Scientist: The target is the protein with UniProt accession Q8LAR0: FNDGLLPNGDFELGPRHSDMKGTQVINITAIPNWELSGFVEYIPSGHKQGDMILVVPKGAFAVRLGNEASIKQKISVKKGSYYSITFSAARTCAQDERLNVSVAPHHAVMPIQTVYSSSGWDLYSWAFKAQSDYADIVIHNPGVEEDPACGPLIDGVAMRALFPPRPTNKNILKNGGFEEGPWVLPNISSGVLIPPNSIDDHSPLPGWMVESLKAVKYIDSDHFSVPQGRRAVELVAGKESAVAQVVRTIPGKTYVLSFSVGDASNACAGSMIVEAFAGKDTIKVPYESKGKGGFKRSSLRFVAVSSRTRVMFYSTFYAMRNDDFSSLCGPVIDDVKLLSARRP

The starting design is a 92-residue minibinder: SKVTLRIEFTVPDPETAEKIASYLKDVIDWLAEKLGLEVEIEVEVRGDTVIVTIKIKGDPEEIEALIKLLLQWLEWMAAKLGAKVEVEVERE

Predicted complex (target, then binder):
């Protein structure tokens, strides 16, 4: 498998006309490379549905998953390796819409929300560990509505092999620069949502858990301002947004947690406060954002009280971007290091 | 209103050209039916090049919607396949 779009992951090769009734696809193999079930539609960009016009993020076509609909593709993978899946999705109905992404036996249910991007389209991500040489990737709408066509649009299904970074000689925290993470689709500038999860092994952001109730956003330096390197995390979950990692420490030993706090140059202005934790020790880092990029460093010196120390970054910043007044935004975290310190 | 659209799409190999020619004809027929447009489609494959001539008749707004969608698709597919696209539009 090569990183990037799955075969026909952009759905730009569609069904034969004879396999469709209107936009409904009636043959389960009609979309090349995909196996379908349930009520599935093939949607051209600009399709009118009532008072709404459905616009796709790239190319000309997307797939709509109605009642109990699913799409499936079998992909060759390396047993024991980790992979992230990304896909674009948007709501089409007034109902609460969700998608279940699975590679058996693991799955995640992802609510499709409209608060992260003003277009209504967001990039979602999930991860899995390959249990065999093949993965059956399934994206499923478990919803059942009176209108059988009602359900999310999907486009741009991609996959990337993840190579979780190891600690270095000095930095015991893994993936502190966030350089390992999900596939960022070229020419899509919305960032990638990292969903909340309670299981490290299924995080598309290796080493990190999203401990807030809502997603955080993985951003790239081609489309956003990042403090260092090519990747960072934007804490966008609204009322609370948190990422965490548990590291091995030696009780009684002194450590320094250092990190950058900034803004993504995405018009997210305001008085931000990021709270960093190492176990019960904490520091509050104010950052006055003009929404035009920039960052500052901060650090927290602490003495470990356990062989395991939880490092967490937390924000309650709740604001909309000043350029669209509809998209949630928040502070950026990057360049996280946890180093042992010599005695004073 | 009438529009003639001529598309030349050059792909890396003749098998891909035949596949694309078949899909283009089907997808254009489907879109024309959806938009209430009358189309005459000629598709010719010359080696690695697909030549599609589409004569479109109907409501001007729906004709422009079809053209816009086809151009979006062609641009995307050209980038993905490393293909070359030439498009000529003749409006009456």
């Amino acid at each position: 498998f090569n990183d990037g779009l799955l075969p026909n992951g952009d759905f730009e090769l569609g069904p034969r006309h004879s396999d469709m009734k209107g936009t409904q696809v009636i043959n389960i193999t009609a979309i090349p490379n995909w196996e379908l079930s349930g009520f599935v539609e093939y949607i051209p960009s600009g399709h009118k549905q009532g008072d709404m016009i459905l616009v796709v993020p790239k190319g000309a076509f997307a797939v709509r998953l109605g009642n109990e609909a699913s799409i499936k593709q079998k992909i060759s993978v390396k047993k024991g390796s980790y992979y992230s899946i990304t896909f674009s999705a948007a709501r089409t109905c007034a109902q609460d819409e969700r998608l279940n992404v699975s590679v058996a036996p693991h799955h995640a249910v992802m609510p499709i929300q409209t608060v992260y991007s003003s277009s209504g389209w967001d990039l979602y991500s999930w991860a899995f560990k390959a249990q065999s040489d093949y993965a059956d990737i399934v994206i499923h709408n478990p919803g059942v509505e009176e209108d059988p066509a009602c359900g999310p649009l999907i486009d741009g299904v991609a996959m990337r092999a993840l190579f979780p970074p190891r600690p270095t000689n000095k930095n015991i925290l893994k993936n502190g620069g966030f350089e390992e993470g999900p596939w960022v689709l070229p020419n899509i500038s919305s960032g990638v949502l990292i969903p909340p999860n309670s299981i490290d092994d299924h995080s598309p952001l290796p080493g990190w858990m999203v401990e807030s109730l809502k997603a955080v956003k993985y951003i790239d330096s081609d489309h956003f301002s990042v403090p260092q390197g090519r990747r960072a995390v934007e804490l966008v979950a609204g009322k609370e947004s948190a990422v965490a990692q548990v590291v091995r420490t030696i009780p009684g030993k002194t450590y320094v947690l250092s990190f950058s706090v900034g803004d993504a140059s995405n018009a997210c202005a305001g008085s931000m406060i990021v709270e960093a934790f190492a176990g019960k020790d904490t520091i509050k880092v104010p950052y006055e954002s003009k929404g035009k990029g920039g960052f500052k460093r901060s650090s927290l010196r602490f003495v470990a009280v356990s062989s395991r120390t939880r490092v967490m970054f937390y924000s309650t910043f709740y604001a909309m971007r000043n350029d669209d007044f509809s998209s949630l935004c928040g502070p950026v975290i990057d360049d996280v290091k946890l180093l042992s310190a010599r005695r004073p | 209103s009438k529009v003639t659209l001529r598309i030349e799409f050059t792909v890396p190999d003749p098998e891909t050209a035949e596949k694309i020619a078949s899909y283009l004809k089907d997808v254009i027929d489907w879109l024309a039916e959806k938009l209430g447009l009358e189309v005459e489609i000629e598709v010719e494959v010359r080696g690695d090049t697909v030549i599609v001539t589409i004569k479109i008749k109907g409501d001007p707004e729906e004709i422009e919607a079809l053209i816009k969608l086809l151009l979006q698709w062609l641009e995307w597919m050209a980038a993905k396949l490393g293909a070359k696209v030439e498009v000529e539009v003749e409006r009456e």

How does it sit?

Colleague: Two helices lie against a site made mostly of loops. In helix 1, W30 nestles among target H17, M20, T23, Y42, P44 and F61. In helix 2, L69 and W73 cover target A60 and F61, while W76 and K80 reach target D10. All the structures and binding effects we discuss are computed predictions, not experimental measurements.

Scientist: Each step is compared with the parent, the best design so far. What happens with D29->N and W76->E?

Colleague: D29 grazes target H17, while W76 hydrogen-bonds to target D10 and lies against E12, K58 and G59. The predicted loss is large, and the parent stays. No reliable pose emerges. Removing the broad indole ring may contribute, but neither substitution is tested alone.

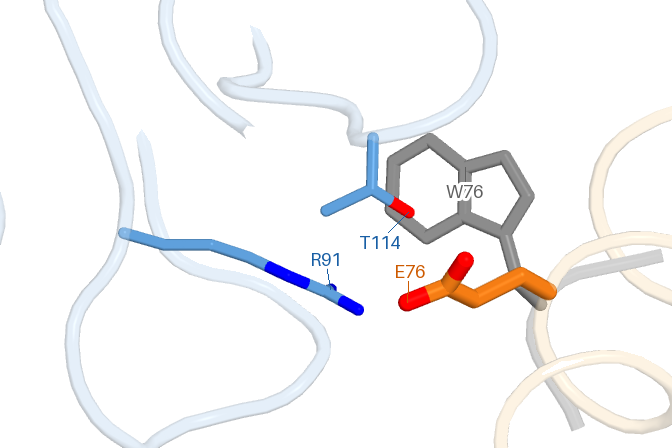
W76->E near target R91 and T114, with the parent overlaid on the new pose, the old side chain gray, the new one orange and target residues blue. Only one of the repeated predictions is pictured each time, with dashes for its possible hydrogen bonds; a bond that most other predictions lack is treated as absent in the text.

Scientist: What about Y23->P with K80->H?

Colleague: Y23 rests against target L13 and R16, and K80 forms a salt bridge with target D10. Predicted affinity decreases sharply, leaving the binder's placement uncertain. Proline probably disturbs helix 1, and histidine, shorter and mostly neutral, is a poor partner for aspartate.

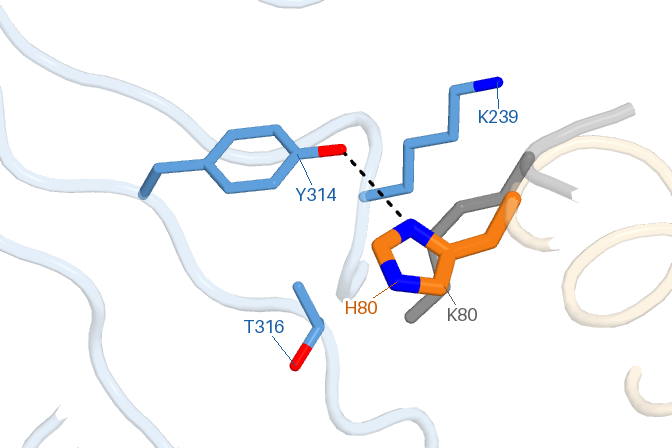
K80->H near target K239, Y314 and T316, with the parent overlaid on the new pose.

Scientist: And D29->E with A65->Y?

Colleague: D29 only brushes target H17, and A65, in helix 2, has no lasting contact. This is a predicted gain and becomes the parent. E29 remains peripheral, but Y65 hydrogen-bonds to the backbone of target S45 and leans on G46 and H47, although binder K34 loses its hydrogen bond to target H47. Tyrosine plausibly helps by reaching a loop that alanine cannot, though its effect is not isolated.

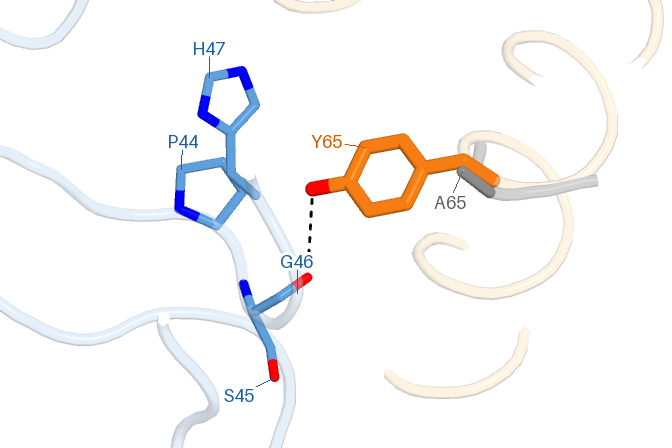
A65->Y beside target P44, S45, G46 and H47.

Scientist: How do E29->D and M77->Q fare?

Colleague: Both old contacts are faint, E29 with target H17 and M77, in helix 2, with target E12. The result is a large predicted loss, without a trustworthy pose. Such light contacts do not explain it.

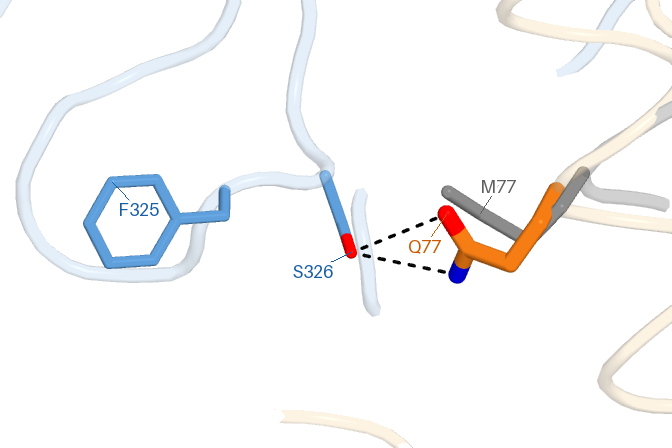
M77->Q near target F325 and S326, with the parent overlaid on the new pose.

Scientist: Suppose E29->D comes with E33->M?

Colleague: E29 skims target H17, while E33, a helical turn along, presses against it and hydrogen-bonds to it. Predicted affinity decreases steeply, and the binder cannot be placed reliably. Methionine lacks glutamate's hydrogen-bonding carboxylate, which may matter, but E29->D could share the blame.

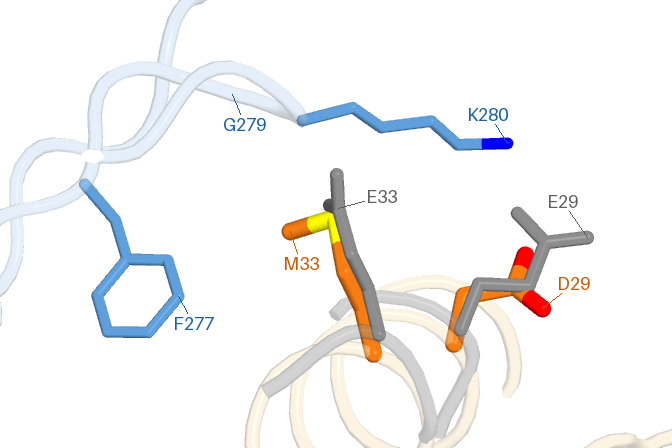
E33->M and E29->D near target F277, G279 and K280, with the parent overlaid on the new pose.

Scientist: What do V27->L and Q72->L do?

Colleague: V27, in helix 1, touches target F61, and Q72, in helix 2, barely reaches target S45 and G59. Predicted affinity increases, so both are carried forward. L27 still meets target F61, and L72 settles against target G59 and A60. Binder D26 gains contact with target H17, while binder Y23 loses hydrogen bonds to target Y42 and the E12 backbone. Leucine probably suits this nonpolar patch, though either substitution could supply the gain.

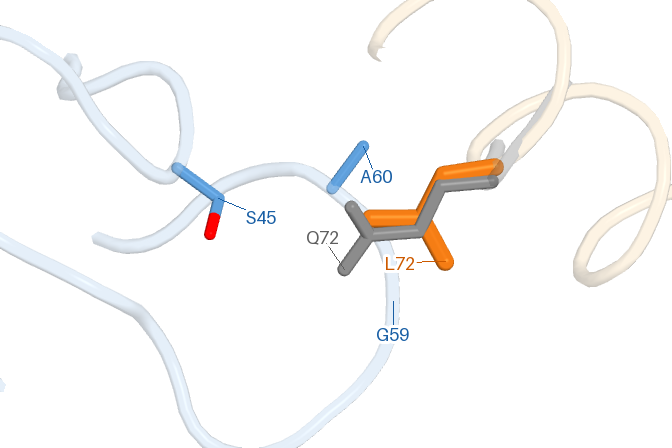
Q72->L beside target S45, G59 and A60.

Scientist: And E33->Q together with L72->Q?

Colleague: E33 hydrogen-bonds to target H17, and L72 covers target G59 and A60. A large predicted loss follows, with no dependable pose. Neutral glutamine may be a weaker partner for the histidine, and at position 72 it puts a polar amide back by a nonpolar surface.

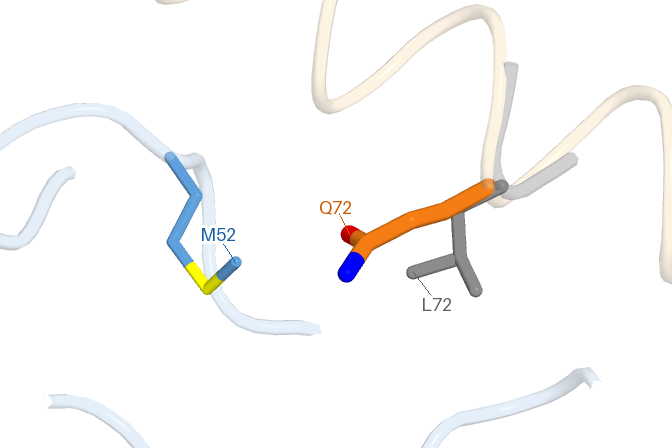
L72->Q near target M52, with the parent overlaid on the new pose.

Scientist: What about W30->M and W73->I?

Colleague: W30 spans target H17, M20, T23, Y42 and P44 and hydrogen-bonds to the G22 backbone. W73 covers target A60 and F61 and hydrogen-bonds to the E12 backbone. Predicted affinity decreases greatly, and the new contacts are uncertain. Neither replacement side chain offers a flat ring or a hydrogen-bond donor, which is a likely cause.

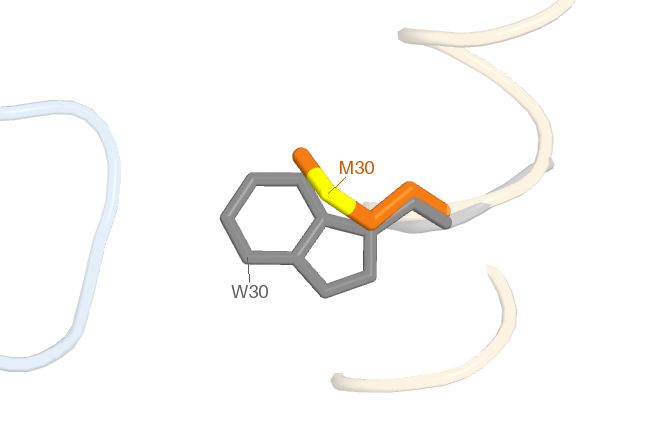
W30->M, with the parent overlaid on the new pose and no target residue close enough to draw.

Scientist: How does L72->Q with W73->D compare?

Colleague: These neighbours share target A60, with L72 also on target G59 and W73 on target F61 and the E12 backbone. The pair brings a large predicted loss and no settled pose. Placing an amide and a charge together over nonpolar surface, near acidic target E12, is probably costly.

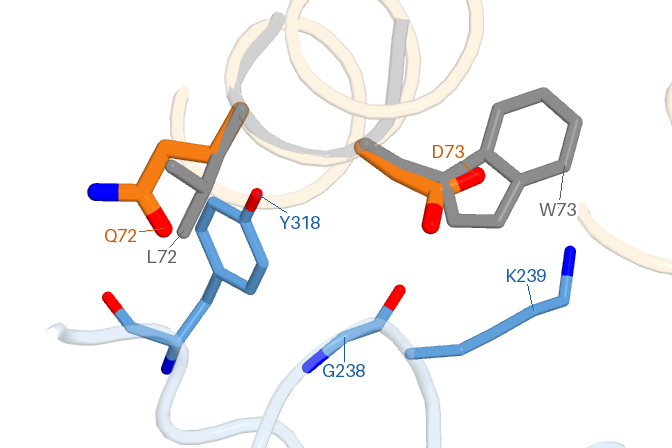
W73->D and L72->Q near target G238, K239 and Y318, with the parent overlaid on the new pose.

Scientist: And W30->Y with L72->Q?

Colleague: W30 fills the area around target M20 and Y42 and bonds to the G22 backbone, while L72 lies on target G59 and A60. The predicted loss is again large, with the placement unresolved. Tyrosine may not match the indole's shape and hydrogen-bond geometry, but losing the leucine confounds that reading.

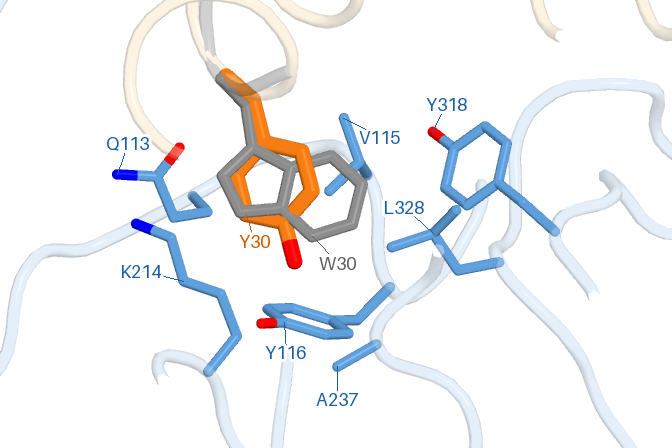
W30->Y near target residues including V115, Y116 and Y318, with the parent overlaid on the new pose.

Scientist: What comes of S22->E, K34->L and W76->E?

Colleague: In helix 1, S22 hydrogen-bonds to target R16, and K34 lies along target T23, P44 and H47, hydrogen-bonding to the histidine. W76 bonds to target D10 and covers E12, K58 and G59. Together they give a predicted gain and a new parent. E22 only grazes target R16, while L34 keeps the lysine's packing partners and adds target G22. E76 forms a salt bridge with target K58, despite the like charge of D10 nearby. Elsewhere, binder W30, Y65 and K80 gain contacts with target F61, the H47 backbone and E12, respectively.

Scientist: How does that square with W76->E in the first step?

Colleague: Its effect may depend on context. Better packing around binder L34, Y65 and L72 could make the ring dispensable, but the glutamate itself is not shown to help.

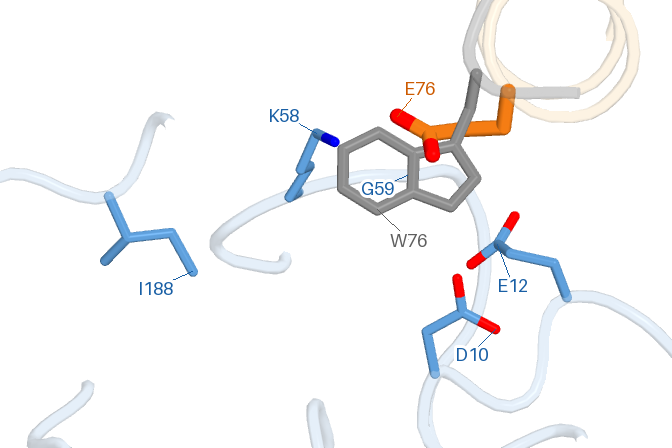
W76->E beside target D10, E12, K58, G59 and I188.

Scientist: What about Y65->T and E76->D?

Colleague: Y65 hydrogen-bonds to the backbone of target S45 and H47, and E76 pairs with target K58. Predicted affinity is essentially unchanged, and the parent stays. T65 makes no steady contact, and D76 loses the salt bridge and sits near acidic target D10 and E12. A new bridge from binder E62 to target K48 may compensate.

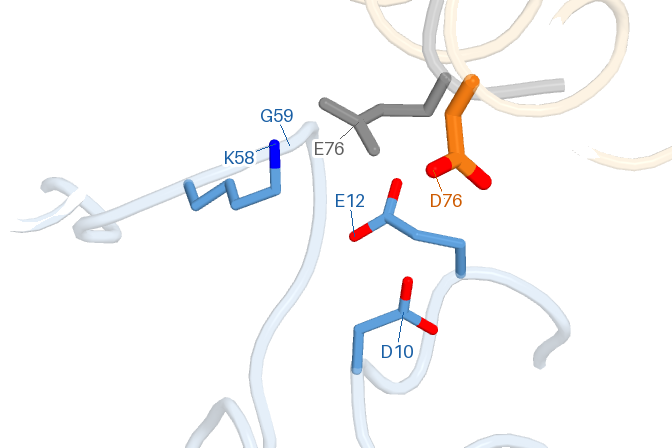
E76->D beside target D10, E12, K58 and G59.

Scientist: And D26->H with W73->S?

Colleague: D26, in helix 1, meets target R16 and H17, bonding to the latter's backbone. W73 holds target A60, F61 and the E12 backbone. There is a slight predicted loss, so neither is kept. S73 hardly reaches those partners, but H26 hydrogen-bonds to target R16, and binder Y23 now bonds to the target E12 backbone. These bonds may partly offset the missing ring.

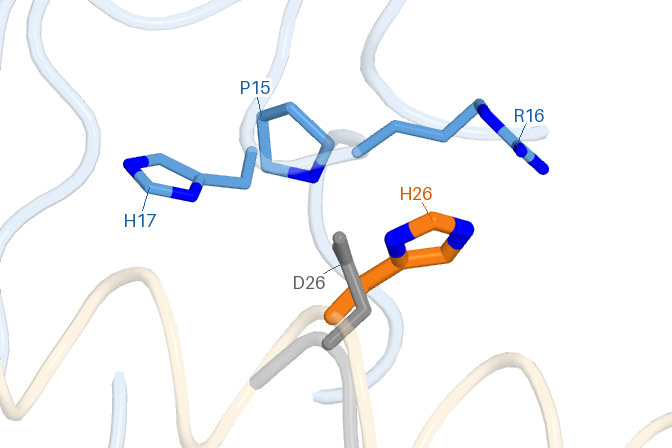
D26->H beside target P15, R16 and H17.

Scientist: What happens with E22->W and L69->D?

Colleague: E22 brushes target R16, and L69 sits on target P44, S45, A60 and F61. Predicted affinity holds about level, leaving the parent in place. W22 rests against target R16, while D69 keeps only faint contacts. The added ring and a salt bridge from binder E62 to target K48 may balance the lost packing.

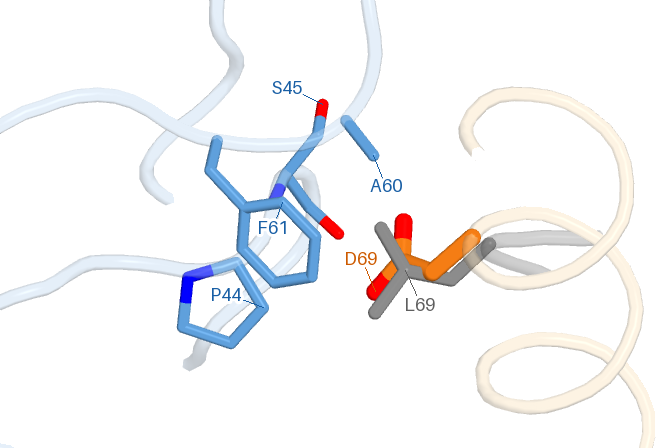
L69->D beside target P44, S45, A60 and F61.

Scientist: Which design is best overall?

Colleague: The one carrying S22->E, V27->L, D29->E, K34->L, A65->Y, Q72->L and W76->E, with a confidently modelled interface and a large predicted gain over the start: SKVTLRIEFTVPDPETAEKIAEYLKDLIEWLAELLGLEVEIEVEVRGDTVIVTIKIKGDPEEIEYLIKLLLLWLEEMAAKLGAKVEVEVERE

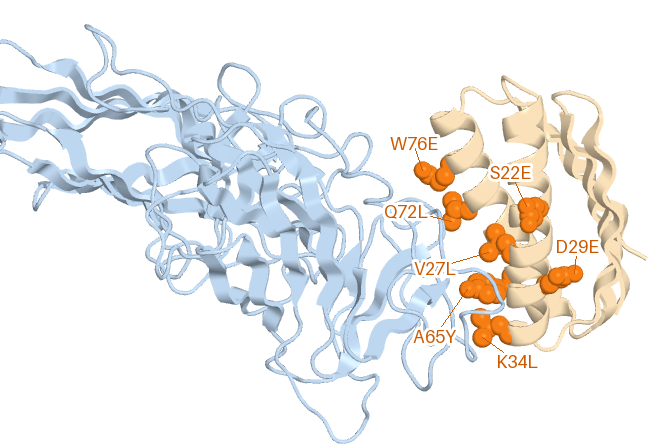
The final complex, with the target pale blue, the binder pale orange and side chains that differ from the start as orange spheres.

Scientist: So what does this target want from a binder?

Colleague: On helix 1, the predictions favor tryptophan at 30, spanning target M20, Y42 and P44 and bonding to the G22 backbone, and glutamate at 33 for target H17. Leucines at 27, 31 and 34 cover the surface around target F61 and P44. On helix 2, they favor leucine at 72 and tryptophan at 73 over target G59 to F61, tyrosine at 65 for the target's S45 loop, and lysine at 80 for target D10.

They disfavor combinations that put proline in helix 1, replace binder W30 or E33, or return position 72 to glutamine. Binder positions 22, 65, 69 and 76 look more adaptable, and even 73 takes serine at slight predicted cost when other contacts form. Since every step changes several residues, these preferences are inferences from combinations.